# Reading a helical surface: binder edits against a bacterial ArsR-type domain

One glutamate stands out on this target: it sits on a helix, and three separate binder side chains meet it. The target is an HTH arsR-type domain-containing protein from Bacteria, from a family best known for transcription repressors that respond to metals. The binder is a 79-residue minibinder. Structures and outcomes alike are computed here, not measured: a model's prediction, rather than any assay, settles each label, and whether any design really binds is unknown.

Target sequence: MPEPKDVERCEYMHVHEAIVNQVNQNMPDEEVLYDLAELFKIFGDSTRIKILYVLFESEMCVCDIAQLLGMTQSAISHQLRSLKQSRLVKARREGKTVFYSLADGHVRTILDQGMEHVAELLPLHIL

Starting binder sequence: GPAGSPIADNFHAMREYVQLARPLLRRFVRGELTAAQVRREIERGMRARFRRMRLSPRRARALLRKVLRLTDRQIRALQ

Computed backbone of the complex, before any changes:
Amino acid sequence: MPEPKDVERCEYMHVHEAIVNQVNQNMPDEEVLYDLAELFKIFGDSTRIKILYVLFESEMCVCDIAQLLGMTQSAISHQLRSLKQSRLVKARREGKTVFYSLADGHVRTILDQGMEHVAELLPLHIL
Amino acid sequence: GPAGSPIADNFHAMREYVQLARPLLRRFVRGELTAAQVRREIERGMRARFRRMRLSPRRARALLRKVLRLTDRQIRALQ
């Protein structure tokens, strides 16, 4: 297999001990990094991102999310269960209806920063 | 439901920007528009979008400055 192209590397290869030690002192535990990686994997799904985008705009029940996204209620319910287990969405009951919404302001902030970064990547996707 | 919060306003502005700017930047790369034309069209389109979003004049001005600065960086990256 060919080596990765376009990867920039130091012209003279050696370990920068002082910087490495400084960074190492601030590294999170492996469990924390694993949890963070698992969190971002949840965002890295096109169906889940669509649901999160809908809920960014408004709280909504499964039926309405399914209608809006052109998917079955079963598919939407499955995804919402996963999102709720990961605490990215929450549910509230109003009579016989269950409304879903984004779990908190952190989720809204992540989605917002993601959209801003997507805007910054436009040149990469134009060419 | 979403409110007119700073986070929601930024999210909607960036969403609108991506949708508006993408086709204009493609035309720029194809030589169909100059940099000045792209910038003008983005400014015009984003002002209209911010009016529909009912942003305060202060918030609209801040977000417009942000997206035009972003536009200038993207044009430089595509040259």

That glutamate is the target's Glu116. In the starting model, binder Asn10 hydrogen-bonds to it, Met14 packs against it and Lys66 forms a salt bridge with it. Around it, the target offers three kinds of surface. Tyr53, Phe56, Leu111 and Met115 make a greasy, partly aromatic patch, which receives binder Phe11. Glu57 and Asp112 add more negative charge, with Arg108 as a positive neighbour. Further along, Ala119, Leu122, Pro123 and Ile126 form a mostly apolar strip.

The binder covers this site mainly with helix 1, while helix 3 supplies Lys66, Leu70, Gln74, Ala77 and Leu78. Each edit below is made on the best design so far, and is kept only if the resulting design is predicted to be better.

## 1. Met14Leu

Would Met14Leu, on helix 1, leave the binder binding the target any differently from the starting design?

Result: Yes, more weakly, according to the prediction. Met14 packs on the target's Met115 and Glu116. With Leu14 the model no longer places the binder confidently, so there are no new contacts to read. Leucine is also apolar but shorter, and may fill this spot less well. The starting design remains the best design so far.

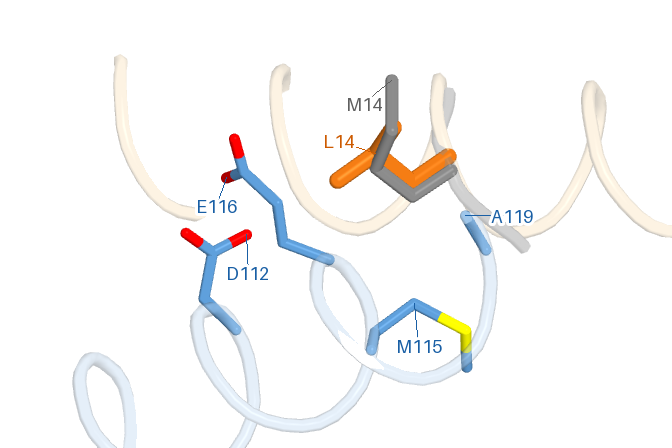
Met14Leu in close-up, with the old side chain gray, the new one orange, and target residues Asp112, Met115, Glu116 and Ala119 blue. Here and below, any dashes link polar atoms that lie close in one sampled model; the text goes by what most predictions agree on, which may be fewer bonds.

## 2. Tyr17Leu

Characterise the binding outcome of Tyr17Leu, another helix 1 edit.

Result: Essentially unchanged binding is predicted. Tyr17 packs on the target's Leu122, whereas Leu17 makes only slight contact with Ala119. Elsewhere, binder Arg73 gains a salt bridge with Glu120, while Leu70 loses its packing on Ala119 and Gln74 loses its packing on Leu122. These gains and losses may roughly cancel. The edit is not carried forward.

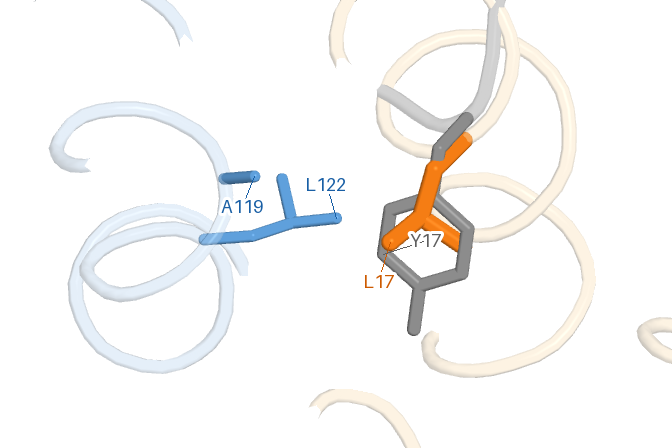
Tyr17Leu in close-up, with target residues Ala119 and Leu122.

## 3. Asn10Tyr/Arg22Gln

Consider Asn10Tyr/Arg22Gln, two edits on helix 1. Do they raise, lower or preserve binding to the target?

Result: They are predicted to lower it. Asn10 hydrogen-bonds to the target's Asp112 and Glu116 and packs on Asp112; Arg22 packs on Leu122. The edited binder has no reliable predicted placement. Tyrosine is much bulkier than asparagine and could crowd the acidic pair, but the edits come together, so neither can be singled out. Both are dropped.

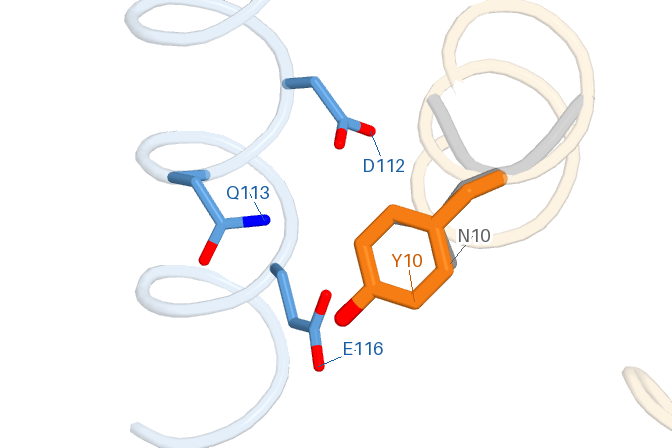
Asn10Tyr in close-up, the variant laid onto the earlier design's pose, with target residues Asp112, Gln113 and Glu116.

## 4. Tyr17Asp

Would Tyr17Asp leave the binder binding the target any differently from the best design so far?

Result: Yes, more weakly, in the model's estimate. Tyr17 packs on the target's Leu122, and with Asp17 the predicted docking becomes uncertain. A charged side chain is a poor partner for an apolar leucine, which fits with Leu17 being tolerated at this same position. The best design so far is still the starting one.

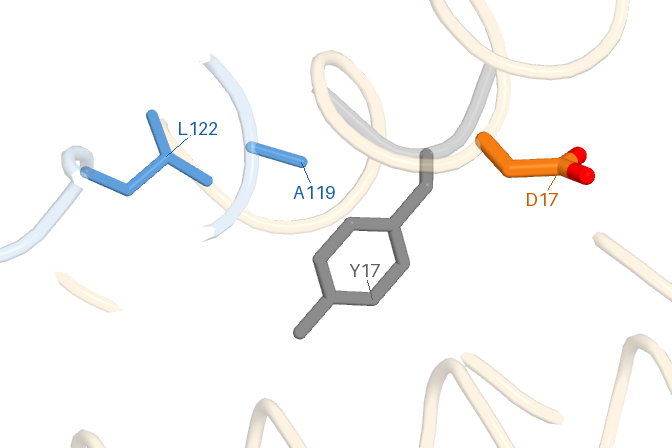
Tyr17Asp in close-up, the variant laid onto the earlier design's pose, with target residues Ala119 and Leu122.

## 5. His12Arg/Arg73Lys

Characterise the binding outcome of His12Arg/Arg73Lys, which joins an edit on helix 1 to one on helix 3.

Result: Impaired binding is predicted. His12 hydrogen-bonds to the target's Glu57 and packs on it, while Arg73 only grazes Glu120. After the edits, the model gives no trustworthy arrangement. Arginine's positive charge ought to suit Glu57, so charge does not explain the result, and the pairing leaves open which edit is responsible. Neither is kept.

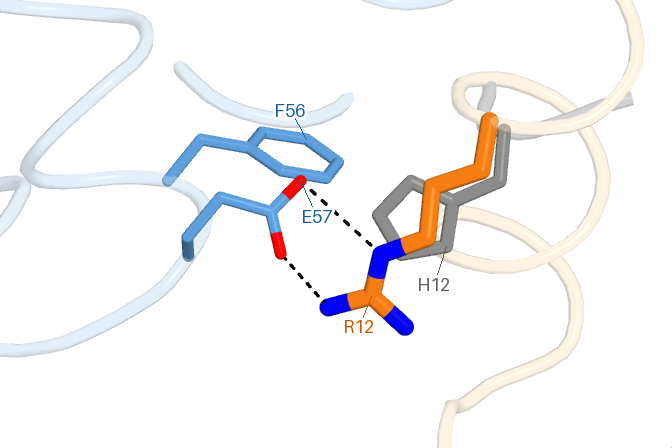
His12Arg in close-up, with target residues Phe56 and Glu57.

## 6. Phe11Ser

Consider Phe11Ser, on helix 1. Does it raise, lower or preserve binding to the target?

Result: It is predicted to lower it. Phe11 packs on the target's Tyr53, Phe56, Leu111, Asp112 and Met115, and its backbone hydrogen-bonds to Asp112. With Ser11, a confident placement is lost. Serine is small and polar, so it probably cannot replace the broad apolar surface of phenylalanine. Phe11 stays in the best design so far.

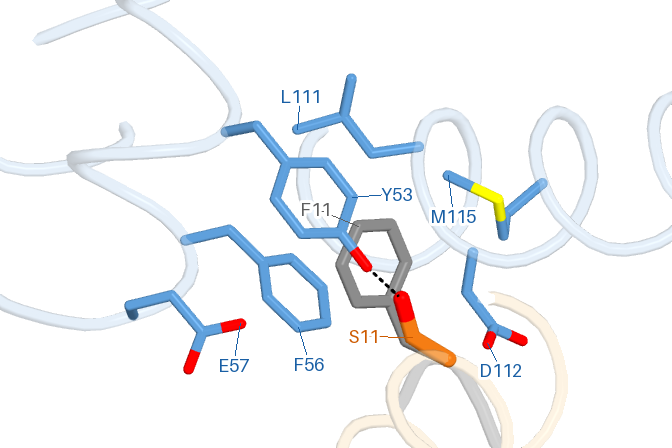
Phe11Ser in close-up, with target residues Tyr53, Phe56, Glu57, Leu111, Asp112 and Met115.

## 7. Asn10Arg

Would Asn10Arg leave the binder binding the target any differently from the best design so far?

Result: Yes, more weakly, as predicted. Asn10 hydrogen-bonds to the target's Asp112 and Glu116, and the model cannot settle where the binder sits once arginine replaces it. Opposite charge alone would favour arginine beside two acids. Size is a more plausible reason, since arginine, like the tyrosine tried earlier, is much larger than asparagine. Asn10 is retained.

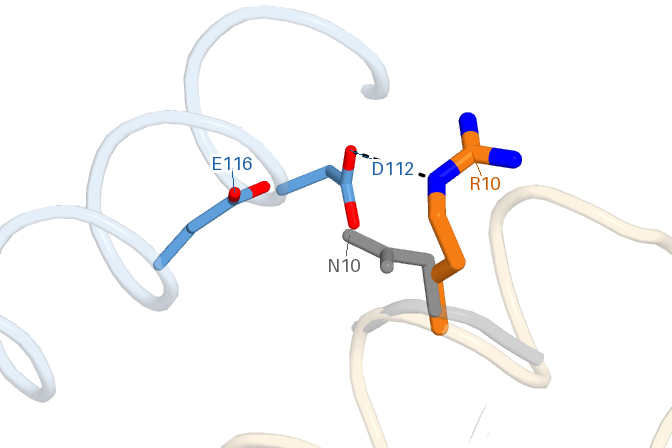
Asn10Arg in close-up, with target residues Asp112 and Glu116.

## 8. Ser5Asp

Characterise the binding outcome of Ser5Asp, in the loop ahead of helix 1.

Result: Improved binding is predicted. Ser5 makes only marginal contact with the target's Arg108, while Asp5 forms a salt bridge with it. Binder Ile7 also gains packing on Phe56, though Val18 loses its packing on Val118. The new pairing of opposite charges is the likeliest reason for the gain. Ser5Asp is carried forward, and this becomes the best design so far.

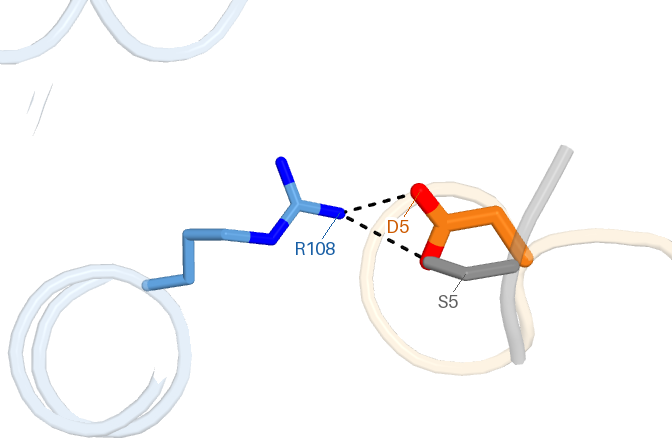
Ser5Asp in close-up, with target residue Arg108.

## 9. Gln74Ser

Consider Gln74Ser, on helix 3. Does it raise, lower or preserve binding to the target?

Result: It is predicted to raise it. Gln74 hydrogen-bonds to the backbone of the target's Ala119 and packs on Leu122 and Pro123; Ser74 keeps only the packing on Pro123. Elsewhere, Tyr17 shifts its packing from Leu122 to Ala119, and Lys66 now packs on Glu116 as well. The smaller serine may let the neighbouring side chains settle better, though the local losses alone would not suggest a gain. Gln74Ser joins Ser5Asp in the best design so far.

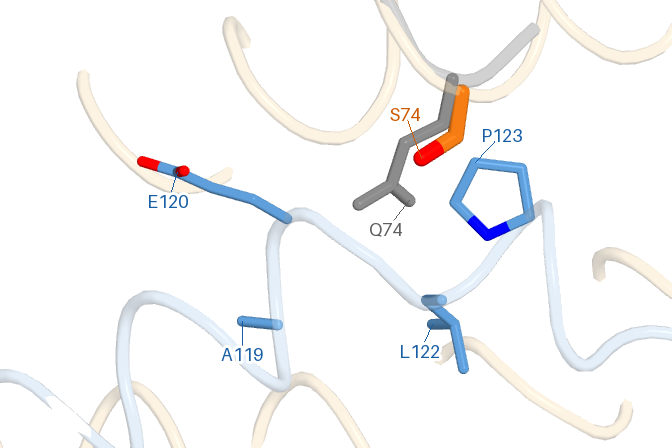
Gln74Ser in close-up, with target residues Ala119, Glu120, Leu122 and Pro123.

## 10. Lys66Arg

Would Lys66Arg, on helix 3, leave the binder binding the target any differently from the best design so far?

Result: Yes, more weakly, by the model's reckoning. Lys66 both packs on the target's Glu116 and forms a salt bridge with it. Arg66 keeps the salt bridge but not the packing, and binder Leu78 gains packing on Leu127. The positive charge is preserved, so the poorer fit against Glu116 is the likelier cause. Lysine stays.

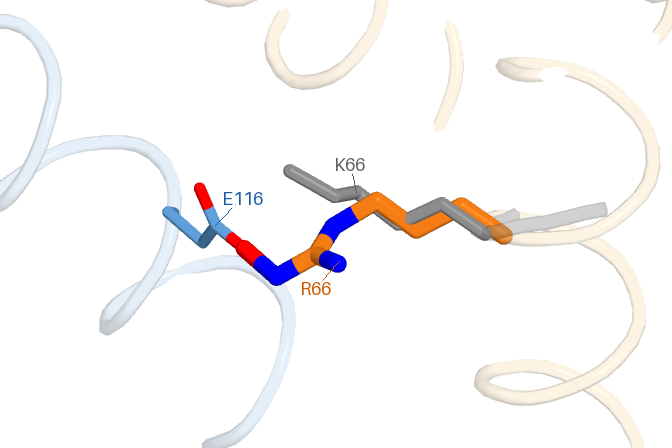
Lys66Arg in close-up, with target residue Glu116.

## 11. Met14Leu/Leu70Tyr

Characterise the binding outcome of Met14Leu/Leu70Tyr, with one edit on helix 1 and the other on helix 3.

Result: Impaired binding is predicted. Leu14 still packs on the target's Met115 and Glu116 and adds Ala119. Tyr70 goes beyond Leu70's packing on Glu120, hydrogen-bonding to Glu116 and packing on Glu116, Ala119 and Glu120. Arg73 gains a salt bridge with Glu120, while Arg15 loses its packing on Met115. The contacts mostly grow, so they do not explain the decline, nor can it be assigned to one edit. Both are set aside.

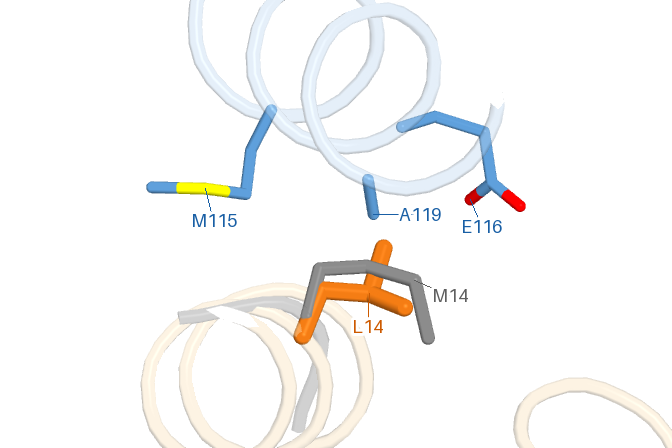
Met14Leu in close-up, with target residues Met115, Glu116 and Ala119.

## 12. Leu25Thr

Consider Leu25Thr, towards the end of helix 1. Does it raise, lower or preserve binding to the target?

Result: It is predicted to lower it. Leu25 and Thr25 both pack on the target's Leu122 and Ile126, but binder Arg22 loses its packing on Leu122. Threonine is smaller and more polar than leucine, so it probably offers this apolar strip a weaker partner. The best design so far keeps Leu25.

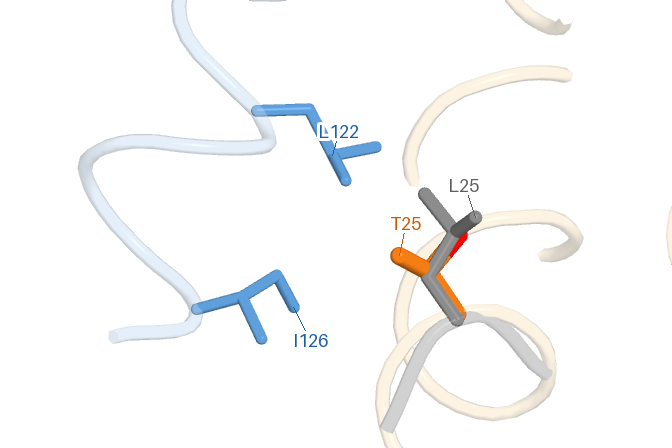
Leu25Thr in close-up, with target residues Leu122 and Ile126.

## 13. Arg26Asn

Would Arg26Asn, also on helix 1, leave the binder binding the target any differently from the best design so far?

Result: No, essentially no differently, the prediction says. Arg26 packs on the target's Ile126, and so does Asn26, while binder Val29 gains packing on the same residue. The arginine has no charged partner here, so losing its charge probably costs little. The edit is not adopted.

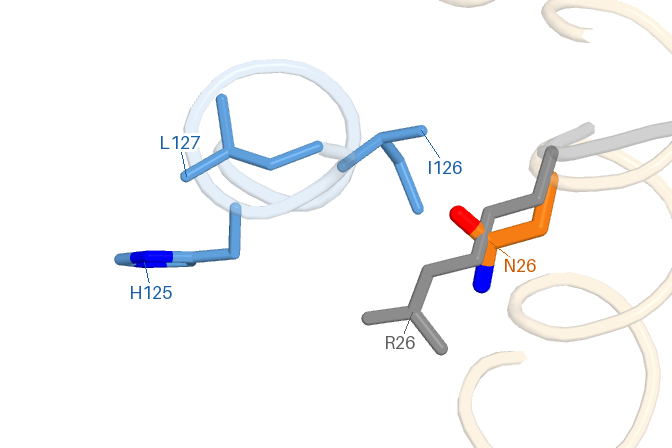
Arg26Asn in close-up, with target residues His125, Ile126 and Leu127.

## 14. Arg15Ile/Val18Ile

Characterise the binding outcome of Arg15Ile/Val18Ile, two edits on helix 1.

Result: Greatly improved binding is predicted. Arg15 hydrogen-bonds to the target's Tyr53, forms a salt bridge with Glu57 and packs on Tyr53 and Met115. Ile15 keeps only that packing. Val18 packs on Ala119, while Ile18 reaches Met115, Val118 and Ala119. Added apolar contact may outweigh the lost polar links, but the edits are not separated, so the credit is shared. Both are carried forward into a new best design so far.

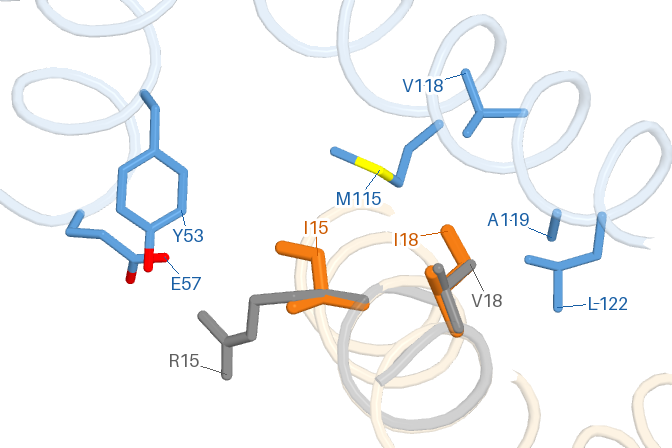
Arg15Ile and Val18Ile in close-up, with target residues Tyr53, Glu57, Met115, Val118, Ala119 and Leu122.

## 15. Lys66Arg

Consider Lys66Arg again, now with Ile15 and Ile18 in place. Does it raise, lower or preserve binding to the target?

Result: It is predicted to lower it. As before, arginine holds the salt bridge with the target's Glu116 but gives up the packing that lysine makes there. The same edit falls short in both backgrounds, which supports the inference that fit, and not charge alone, matters here. Lys66 remains.

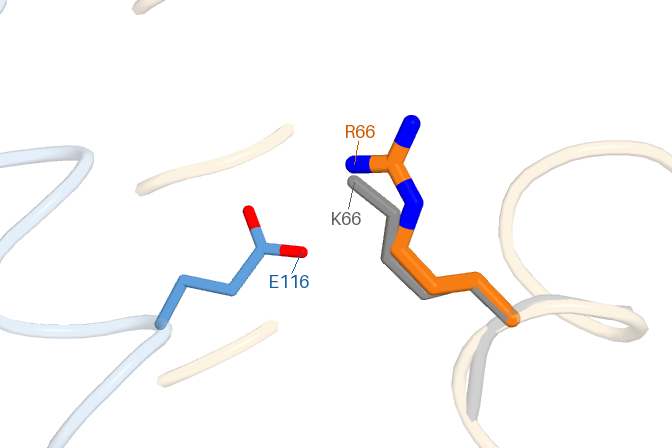
Lys66Arg in close-up, with target residue Glu116.

## 16. Phe11Tyr

Would Phe11Tyr leave the binder binding the target any differently from the best design so far?

Result: Yes, more weakly, the model predicts. Tyr11 repeats every listed contact of Phe11: packing on the target's Tyr53, Phe56, Leu111, Asp112 and Met115, plus the backbone hydrogen bond to Asp112. The contacts therefore do not explain the drop. One possibility is that tyrosine's added polar hydroxyl is unwelcome in a largely apolar patch. Phe11 is kept.

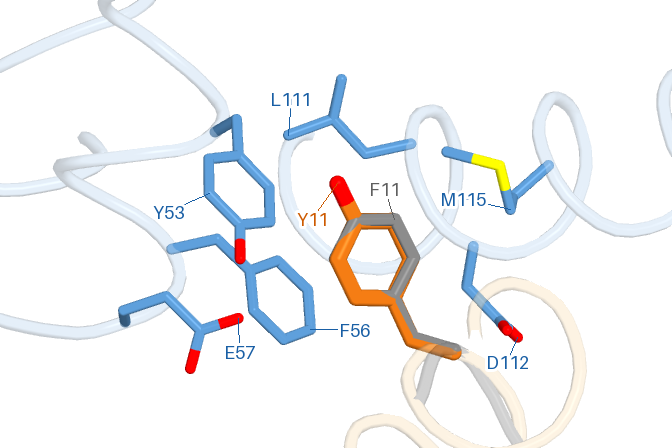
Phe11Tyr in close-up, with target residues Tyr53, Phe56, Glu57, Leu111, Asp112 and Met115.

## 17. His12Asn/Lys66Glu

Characterise the binding outcome of His12Asn/Lys66Glu, which pairs a helix 1 edit with a helix 3 edit.

Result: Impaired binding is predicted. His12 hydrogen-bonds to the target's Glu57 and packs on it, whereas Asn12 hardly meets it. Lys66 packs on Glu116 and forms a salt bridge with it, whereas Glu66 brings a second negative charge close by. Repulsion between like charges is a likely contributor, though the two edits cannot be separated. Neither is carried forward.

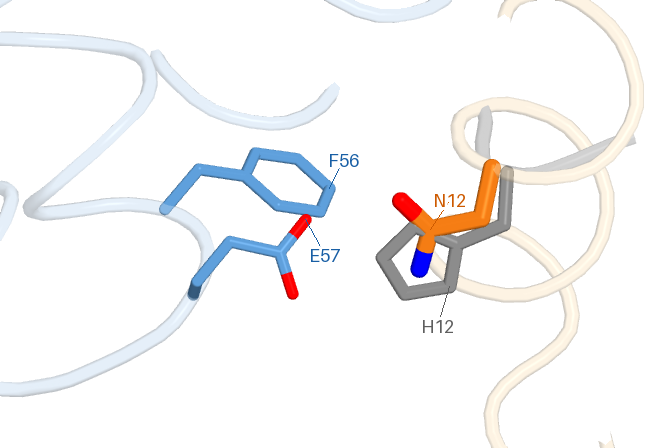
His12Asn in close-up, with target residues Phe56 and Glu57.

## The final design

The overall best is the design reached with Arg15Ile/Val18Ile. It carries four edits, Ser5Asp, Arg15Ile, Val18Ile and Gln74Ser, and is predicted to bind far better than the starting design, with a confidently modelled interface.

Final binder sequence: GPAGDPIADNFHAMIEYIQLARPLLRRFVRGELTAAQVRREIERGMRARFRRMRLSPRRARALLRKVLRLTDRSIRALQ

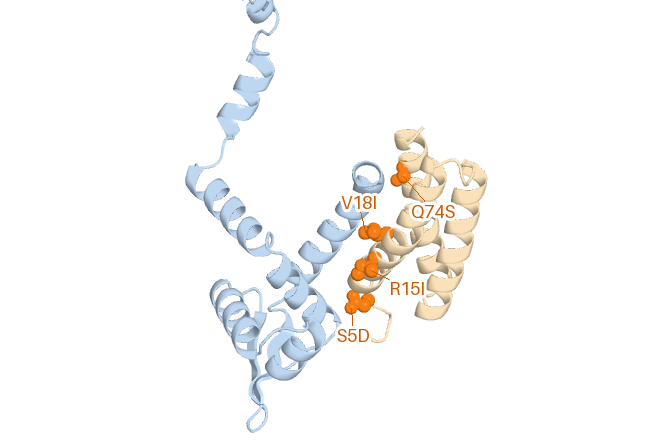
The whole final complex, with the target pale blue, the binder pale orange, and the side chains that differ from the start shown as orange spheres.

## What this target wants from a binder

The predictions favor an apolar core on helix 1. Position 11 wants phenylalanine: serine and tyrosine both fare worse beside Tyr53, Phe56 and Met115. Isoleucines at 15 and 18 suit the neighbouring surface as a pair, though their separate shares are unknown. Leucine is preferred to threonine at 25, facing Leu122 and Ile126. Position 17 accepts tyrosine or leucine about equally, but not aspartate.

Around that core, charge should be matched and size respected. Aspartate at 5 suits Arg108. Lysine at 66 suits Glu116 better than arginine does, and glutamate there looks unwise, though it was tried only alongside another edit. Asparagine at 10 serves Asp112 and Glu116, where arginine does worse; tyrosine also fails, but in a paired edit. Histidine at 12 is the safer choice beside Glu57, since both alternatives fall short, each in company with a second edit.

Some positions are less clear-cut. Methionine at 14 is favored over leucine, serine at 74 over glutamine, and position 26 tolerates arginine or asparagine. What to avoid, then, is polar or charged groups against the apolar patches, like charges beside the acids, and bulk at position 10. A longer list of contacts is no guarantee either: some edits keep or add contacts and are still predicted to bind more weakly.